The starting design is a 65-residue minibinder against YbgC, an acyl-CoA thioester hydrolase from Gammaproteobacteria. Its first helix lies across a target surface made of loops, strands and part of a helix, with further contacts from its N-terminal loop and second helix.

Target sequence: MPESLAEFRLPIRVYVEDTDAGGIVFYANYLKYMERARTELMRSLGFDKPALFDDMQFVVSQVSLKYHSPAILDDQISVTAVLSKASRVTFEMTQHVFRGDELLVEGWVKVACINSTSKRPQGMPKPMFNALTENFNQQA

Starting binder: HGYSGMDLTLMELPMAIHHAAMRIAYYFKRYRETGDERYREYGEEAIRDLRDFQRQYIEKLREAQ

Here is the predicted structure of the unmutated complex.
Amino acid sequence: MPESLAEFRLPIRVYVEDTDAGGIVFYANYLKYMERARTELMRSLGFDKPALFDDMQFVVSQVSLKYHSPAILDDQISVTAVLSKASRVTFEMTQHVFRGDELLVEGWVKVACINSTSKRPQGMPKPMFNALTENFNQQA
Amino acid sequence: HGYSGMDLTLMELPMAIHHAAMRIAYYFKRYRETGDERYREYGEEAIRDLRDFQRQYIEKLREAQ
């Protein structure tokens, strides 16, 4: 029985395309992994089609990563996504990268919700906001 | 392939600097463990990258004043 959906995790295999010559993941590729985790979290909440976003898109407005140890070619890592703060037009997540129990990267992201065409702030559709906040017990 | 010559944004530079510091520690540790000169070379490249990123960061902070 699932007790909590507060800590979503996405398994990722590190491929050579993600790494430098020494076999470690480029700093920026962790952002791609974290974006994938956020996308799959939204999919798991039932938002698996572009039409459900109503011409809204997520844009990272701030990010902070702390790199403790590298992810390495052929590692099986897991990337978390945990909501820490939310409003209709922004949210913040803590996102970590693990290899087994070892924390490799600590991350914090702030995401803005904008209209894809006008680029102006646009609130998440209400069902999306409710699903996101109810799963993480966060109220704006 | 290092990161030398990349022009990074003010948002990217703190991440790149921290990652370069971790690269230095990791690669010199691998050199000590293995004796493989490639790891020493990668560590030295990471030092050059760190120096370059710090210079860029200082310049961009001055421009933002």

Along that first helix, the binder's Met15, His19 and Met22 gather around the target's Tyr67, while its Arg23, Tyr26 and Tyr27 meet the target's Ile24. All structures and outcomes here are computational predictions about the interface, not measurements. Each mutant is built from, and compared with, the best design so far, called the incumbent.

## Mutant 1: histidine 19 to phenylalanine

The binder's His19 hydrogen-bonds to the backbone of target Val25 and sits against target Phe26, Tyr27 and Tyr67. With phenylalanine here, predicted binding is essentially unchanged, and the starting design stays. The new ring reaches target Ile24 but cannot make the hydrogen bond, so gain and loss may cancel.

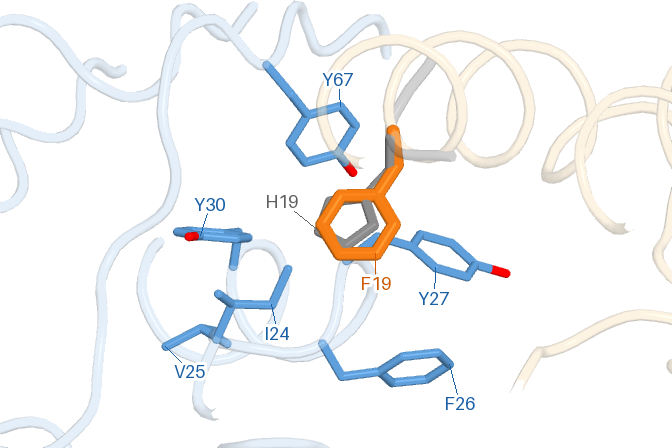
Histidine 19 to phenylalanine near target Val25 and Tyr67, with the old side chain gray, the new one orange and target residues blue. The close-ups each come from a single predicted structure, whose polar contacts are dashed; the text follows the consensus of the predictions, so the two can differ.

## Mutant 2: histidine 18 to aspartate

The binder's His18 touches target Lys66 and Tyr67, hydrogen-bonding to the latter's backbone. Aspartate is predicted to boost binding, and this mutant becomes the incumbent. It keeps those contacts and adds a salt bridge to Lys66. The charge may help, or a small hydrogen-bonding side chain may simply fit better beside the strand.

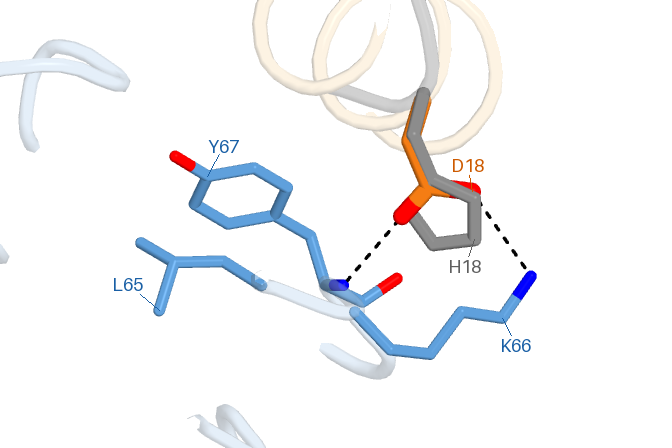
Histidine 18 to aspartate, beside target Lys66 and Tyr67.

## Mutant 3: histidine 19 to tryptophan

This substitution gives binder His19, with its bond to target Val25 and its aromatic neighbors, a larger ring system. Predicted binding is improved, and Trp19 is carried forward. Tryptophan probably combines two advantages: it reaches target Ile24, as phenylalanine does, while its ring NH preserves the backbone hydrogen bond.

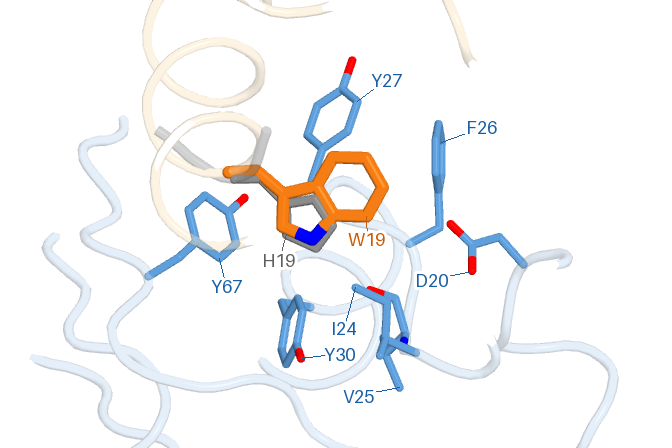
Histidine 19 to tryptophan, with target Ile24, Val25, Phe26, Tyr27 and Tyr67.

## Mutant 4: alanine 16 to glutamate

The binder's Ala16 rests against target Tyr27. Glutamate is expected to reduce affinity sharply and is dropped. Although it hydrogen-bonds to that tyrosine, binder Met15 loses contact with the same ring, and binder Tyr3 loses its hold on target Asp20 and Phe26. A long, charged side chain likely crowds this spot.

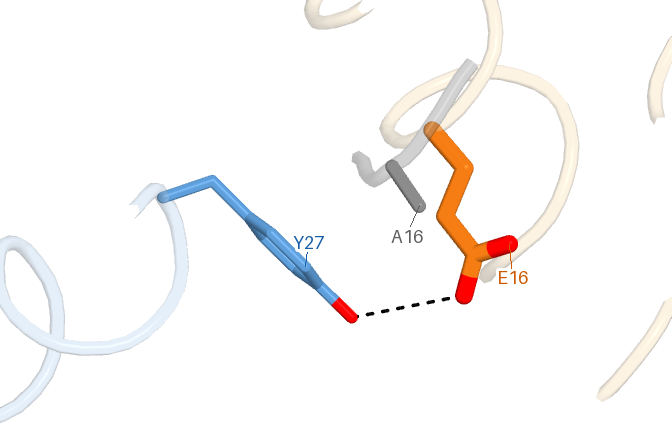
Alanine 16 to glutamate, next to target Tyr27.

## Mutant 5: arginine 23 to histidine

The binder's Arg23 lies against target Ile24. Swapping in histidine is computed to be strongly unfavorable, so arginine stays. His23 still touches Ile24, but binder Trp19 no longer does. Arginine's flexibility, or its positive charge near target Asp20, may matter, although the incumbent shows no salt bridge there.

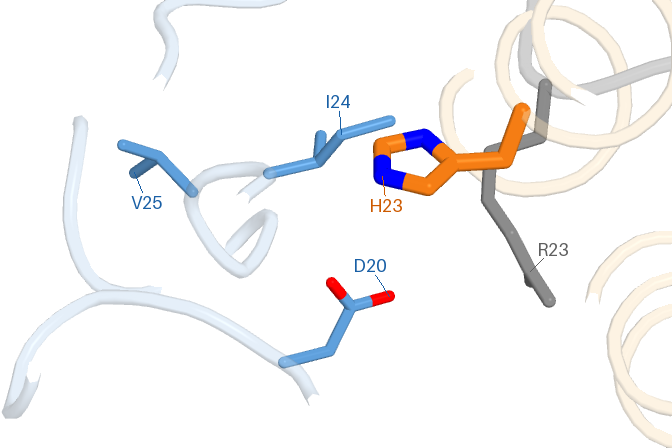
Arginine 23 to histidine, near target Asp20 and Ile24.

## Mutant 6: arginine 23 to tyrosine

Here a larger ring replaces binder Arg23 at target Ile24. Predicted binding is greatly reduced, and the incumbent stands. Tyr23 keeps the Ile24 contact and hydrogen-bonds to target Asp20, while binder Tyr3 loses its own bond to that aspartate. The contacts alone do not explain so large a drop.

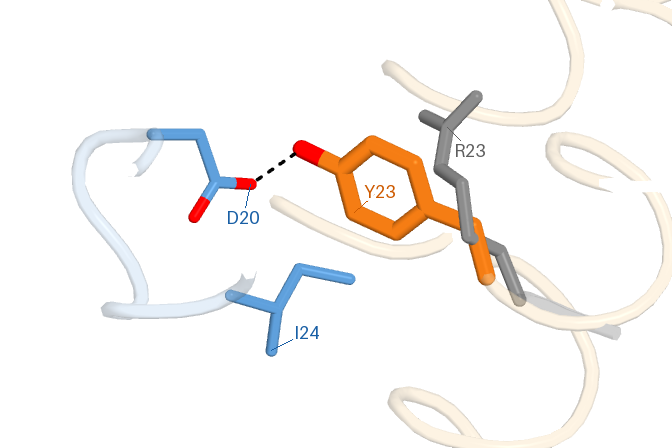
Arginine 23 to tyrosine, with target Asp20 and Ile24.

## Mutant 7: methionine 15 to phenylalanine

The binder's Met15 nestles among target Tyr27, Leu31, Val63, Leu65 and Tyr67. Phenylalanine is predicted to diminish binding and is not kept. The ring picks up target Ser64 but loses Leu31 and Tyr67, suggesting that a flexible chain follows this hydrophobic surface better.

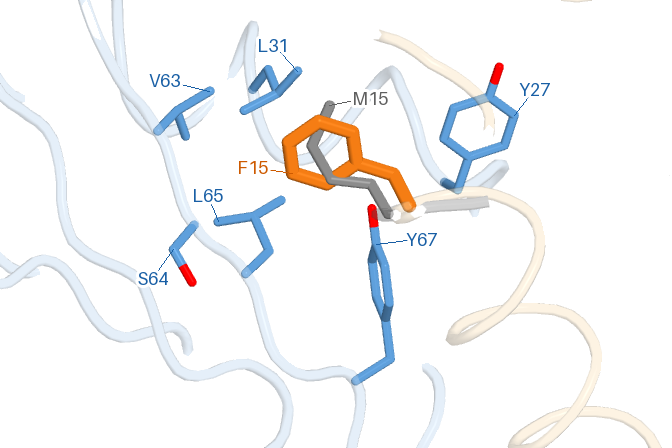
Methionine 15 to phenylalanine, among target Tyr27, Leu31, Val63, Leu65 and Tyr67.

## Mutant 8: arginine 23 and tyrosine 27 to asparagine

Both binder residues lean on target Ile24. The double substitution is computed to be unfavorable and is set aside. Asn23 only grazes target Asp20 and Ile24, and Asn27 makes no lasting contact. Short polar side chains probably cover the isoleucine poorly, though their separate effects are unknown.

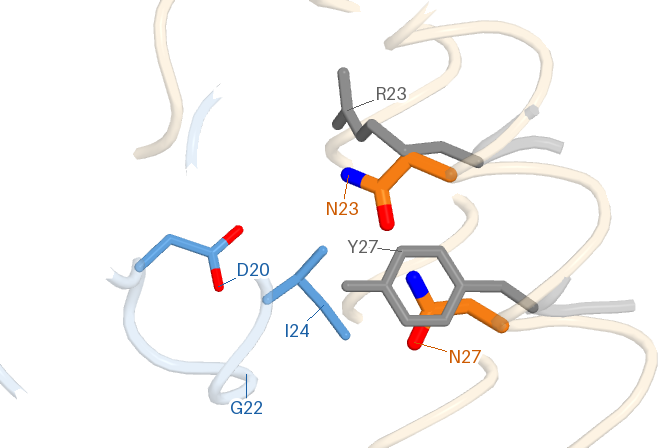
Arginine 23 and tyrosine 27 to asparagine, near target Asp20, Gly22 and Ile24.

## Mutant 9: methionine 11 to asparagine, aspartate 18 to tyrosine

In the incumbent, binder Met11 just brushes target Ser61, while binder Asp18 bonds to target Lys66 and the Tyr67 backbone. Together the substitutions are expected to reduce affinity substantially, and neither is kept. Asn11 has no stable partner. Tyr18 touches both target residues but forms neither bond, a plausible cause that this pair cannot isolate.

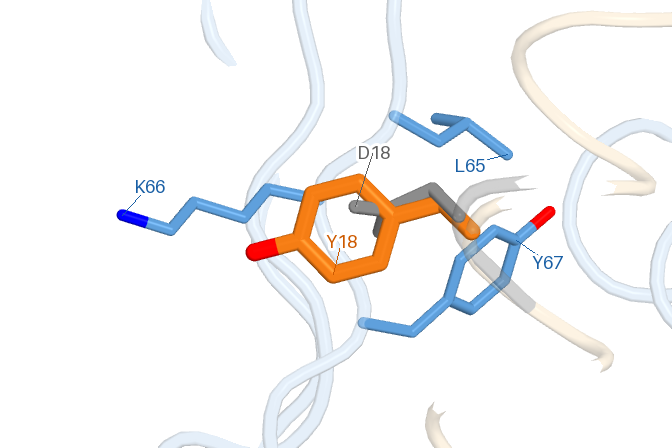
Aspartate 18 to tyrosine, beside target Lys66 and Tyr67.

## Mutant 10: methionine 6 to glutamate, tyrosine 27 to tryptophan

The binder's Met6 touches target Phe26, and its Tyr27 touches target Ile24. Predicted binding is about the same, so the incumbent remains. Glu6 gives up its contact, while Trp27 keeps Ile24 and adds target Gly22. Both changes may be tolerated, or they may offset each other.

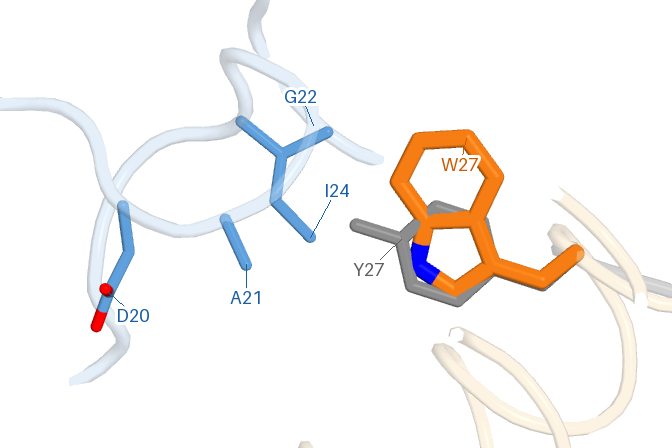
Tyrosine 27 to tryptophan, near target Gly22 and Ile24.

## Mutant 11: tyrosine 26 to arginine

The binder's Tyr26 sits against target Pro70. Arginine is computed to be highly unfavorable and is discarded. The mutant cannot be placed on the target with confidence, so its contacts are unknown. Aromatic rings stack well on proline, and losing that pairing may be the cause.

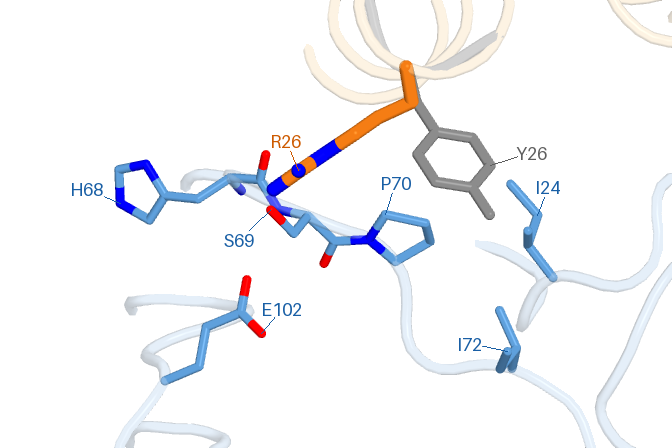
Tyrosine 26 to arginine, laid onto the incumbent's pose near target Ile24, Pro70 and Ile72.

## Mutant 12: tyrosine 3 to phenylalanine, aspartate 18 to threonine

The binder's Tyr3 hydrogen-bonds to target Asp20 and touches Phe26, while its Asp18 bonds to target Lys66 and Tyr67. This pair is predicted to diminish binding and is left behind. Phe3 contacts Asp20 and Phe26 but lacks the hydroxyl for a bond, and Thr18 merely skims target Leu65 and Tyr67. Lost polar contacts at either site could be responsible.

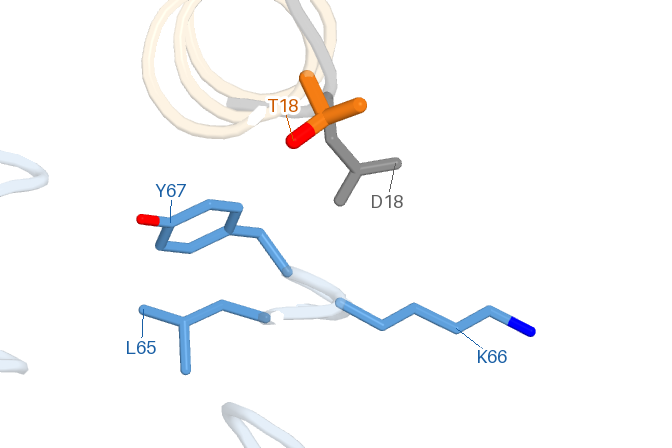
Aspartate 18 to threonine, with target Leu65, Lys66 and Tyr67.

## Mutant 13: aspartate 7 to lysine, alanine 25 to arginine

Neither Asp7 nor Ala25 of the binder makes consistent contact with the target. The pair is expected to enhance affinity, and both substitutions enter the incumbent. Arg25 reaches the backbone of target Tyr67 with a hydrogen bond, while Lys7 remains unengaged. The new bond is an appealing explanation, but the added positive charge could also contribute, and neither substitution is tested alone.

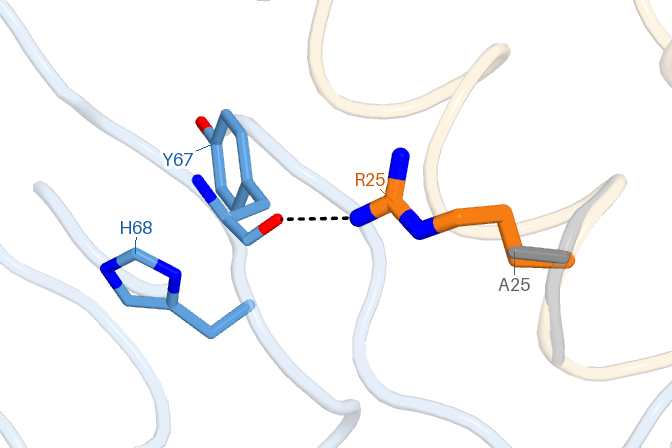
Alanine 25 to arginine, near target Tyr67 and His68.

## Mutant 14: aspartate 18 to leucine, tyrosine 27 to tryptophan

The binder's Asp18 engages target Lys66 and Tyr67, and its Tyr27 rests on target Ile24. Predicted binding is much reduced, and the incumbent holds. Trp27 again touches target Gly22 and Ile24, while Leu18 touches only Tyr67 and makes no polar bonds. Since Trp27 appears in neutral mutant 10, suspicion falls on the leucine, without proof.

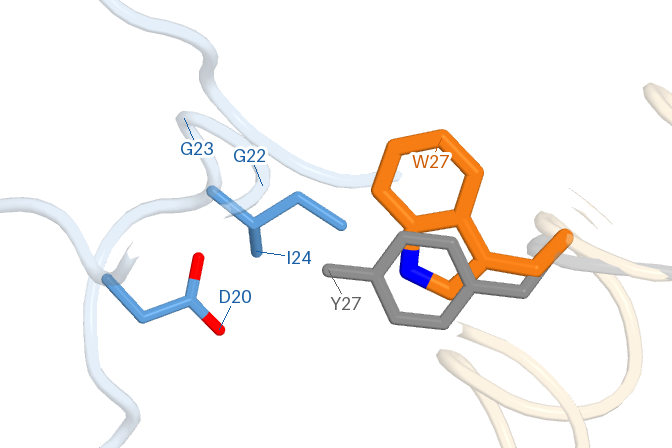
Tyrosine 27 to tryptophan, with target Gly22, Gly23 and Ile24.

## Mutant 15: aspartate 18 to serine

This time binder Asp18, with its salt bridge and backbone hydrogen bond, changes alone. Predicted binding is effectively unchanged, and aspartate stays. Serine loses target Lys66 but keeps the bond to the Tyr67 backbone. The salt bridge therefore looks dispensable, and the common thread seems to be a small side chain that makes this hydrogen bond.

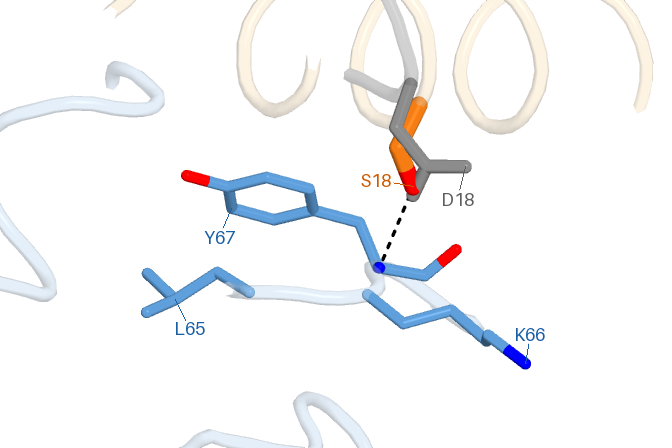
Aspartate 18 to serine, beside target Lys66 and Tyr67.

## Mutant 16: tryptophan 19 to histidine

The binder's Trp19 bonds to target Val25 and touches Ile24, Phe26, Tyr27 and Tyr67. Restoring the original histidine is computed to be unfavorable, so tryptophan remains. His19 keeps the bond and the aromatic neighbors but no longer reaches Ile24, supporting the idea that the larger ring's reach matters.

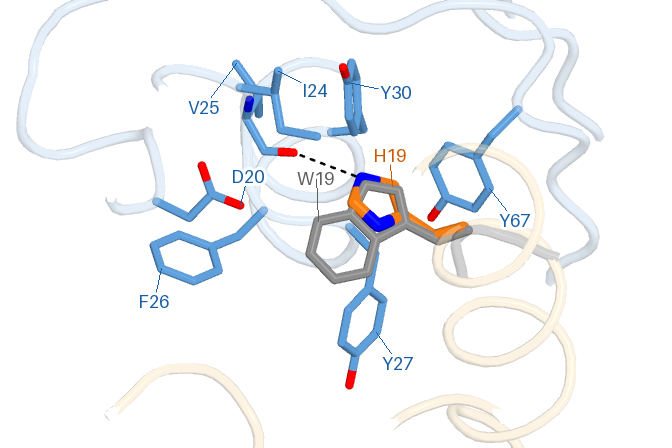
Tryptophan 19 to histidine, with target Ile24, Val25, Phe26, Tyr27 and Tyr67.

## Mutant 17: leucine 8 and tryptophan 19 to tyrosine

The binder's Leu8 lightly touches target Tyr27, while its Trp19 spans target Ile24 and the nearby aromatics and bonds to Val25. The two substitutions are expected to reduce affinity and are not adopted. Tyr8 settles against target Tyr27. Like histidine, Tyr19 bonds to Val25 but misses Ile24, which may explain the loss, though Tyr8 could share the blame.

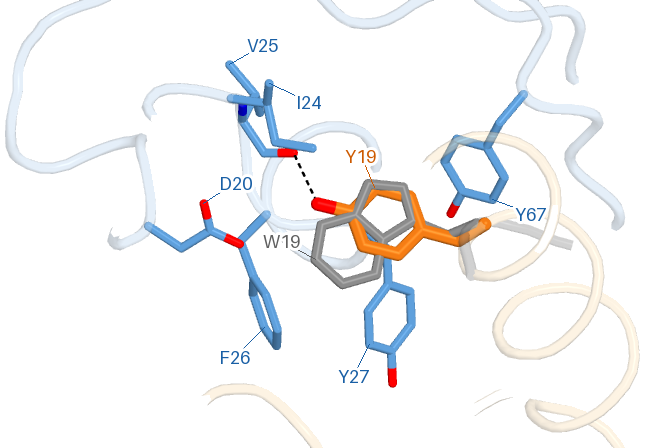
Tryptophan 19 to tyrosine, near target Ile24, Val25, Phe26, Tyr27 and Tyr67.

## What the predictions favor

The best design overall is mutant 13, which carries Lys7, Asp18, Trp19 and Arg25. Its interface is modelled with confidence, and its predicted binding is greatly improved over the start.

Final binder: HGYSGMKLTLMELPMAIDWAAMRIRYYFKRYRETGDERYREYGEEAIRDLRDFQRQYIEKLREAQ

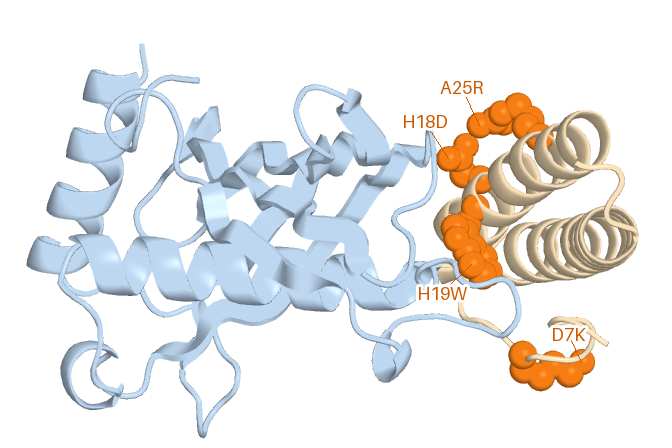
The final complex, with the target pale blue, the binder pale orange and side chains that differ from the start as orange spheres.

The predictions favor a helix that covers hydrophobic side chains while hydrogen-bonding to the target's exposed backbone. Binder position 19 does best with tryptophan, which both reaches target Ile24 and bonds to Val25. Position 18 prefers aspartate or serine, small residues that bond to the backbone of target Tyr67. Arginine at 25 bonds there too, though its benefit is seen only alongside Lys7.

Around that center, the models favor flexible methionine at binder position 15, small alanine at 16, arginine at 23, tyrosine at 26 against target Pro70, and probably a large aromatic at 27. They disfavor phenylalanine at 15, glutamate at 16, rings at 23, arginine at 26 and, judging from paired substitutions, side chains at 18 that give up the backbone bond. An extra hydrogen bond is not enough in itself: Glu16 and Tyr23 each make one, and both are predicted to diminish binding sharply.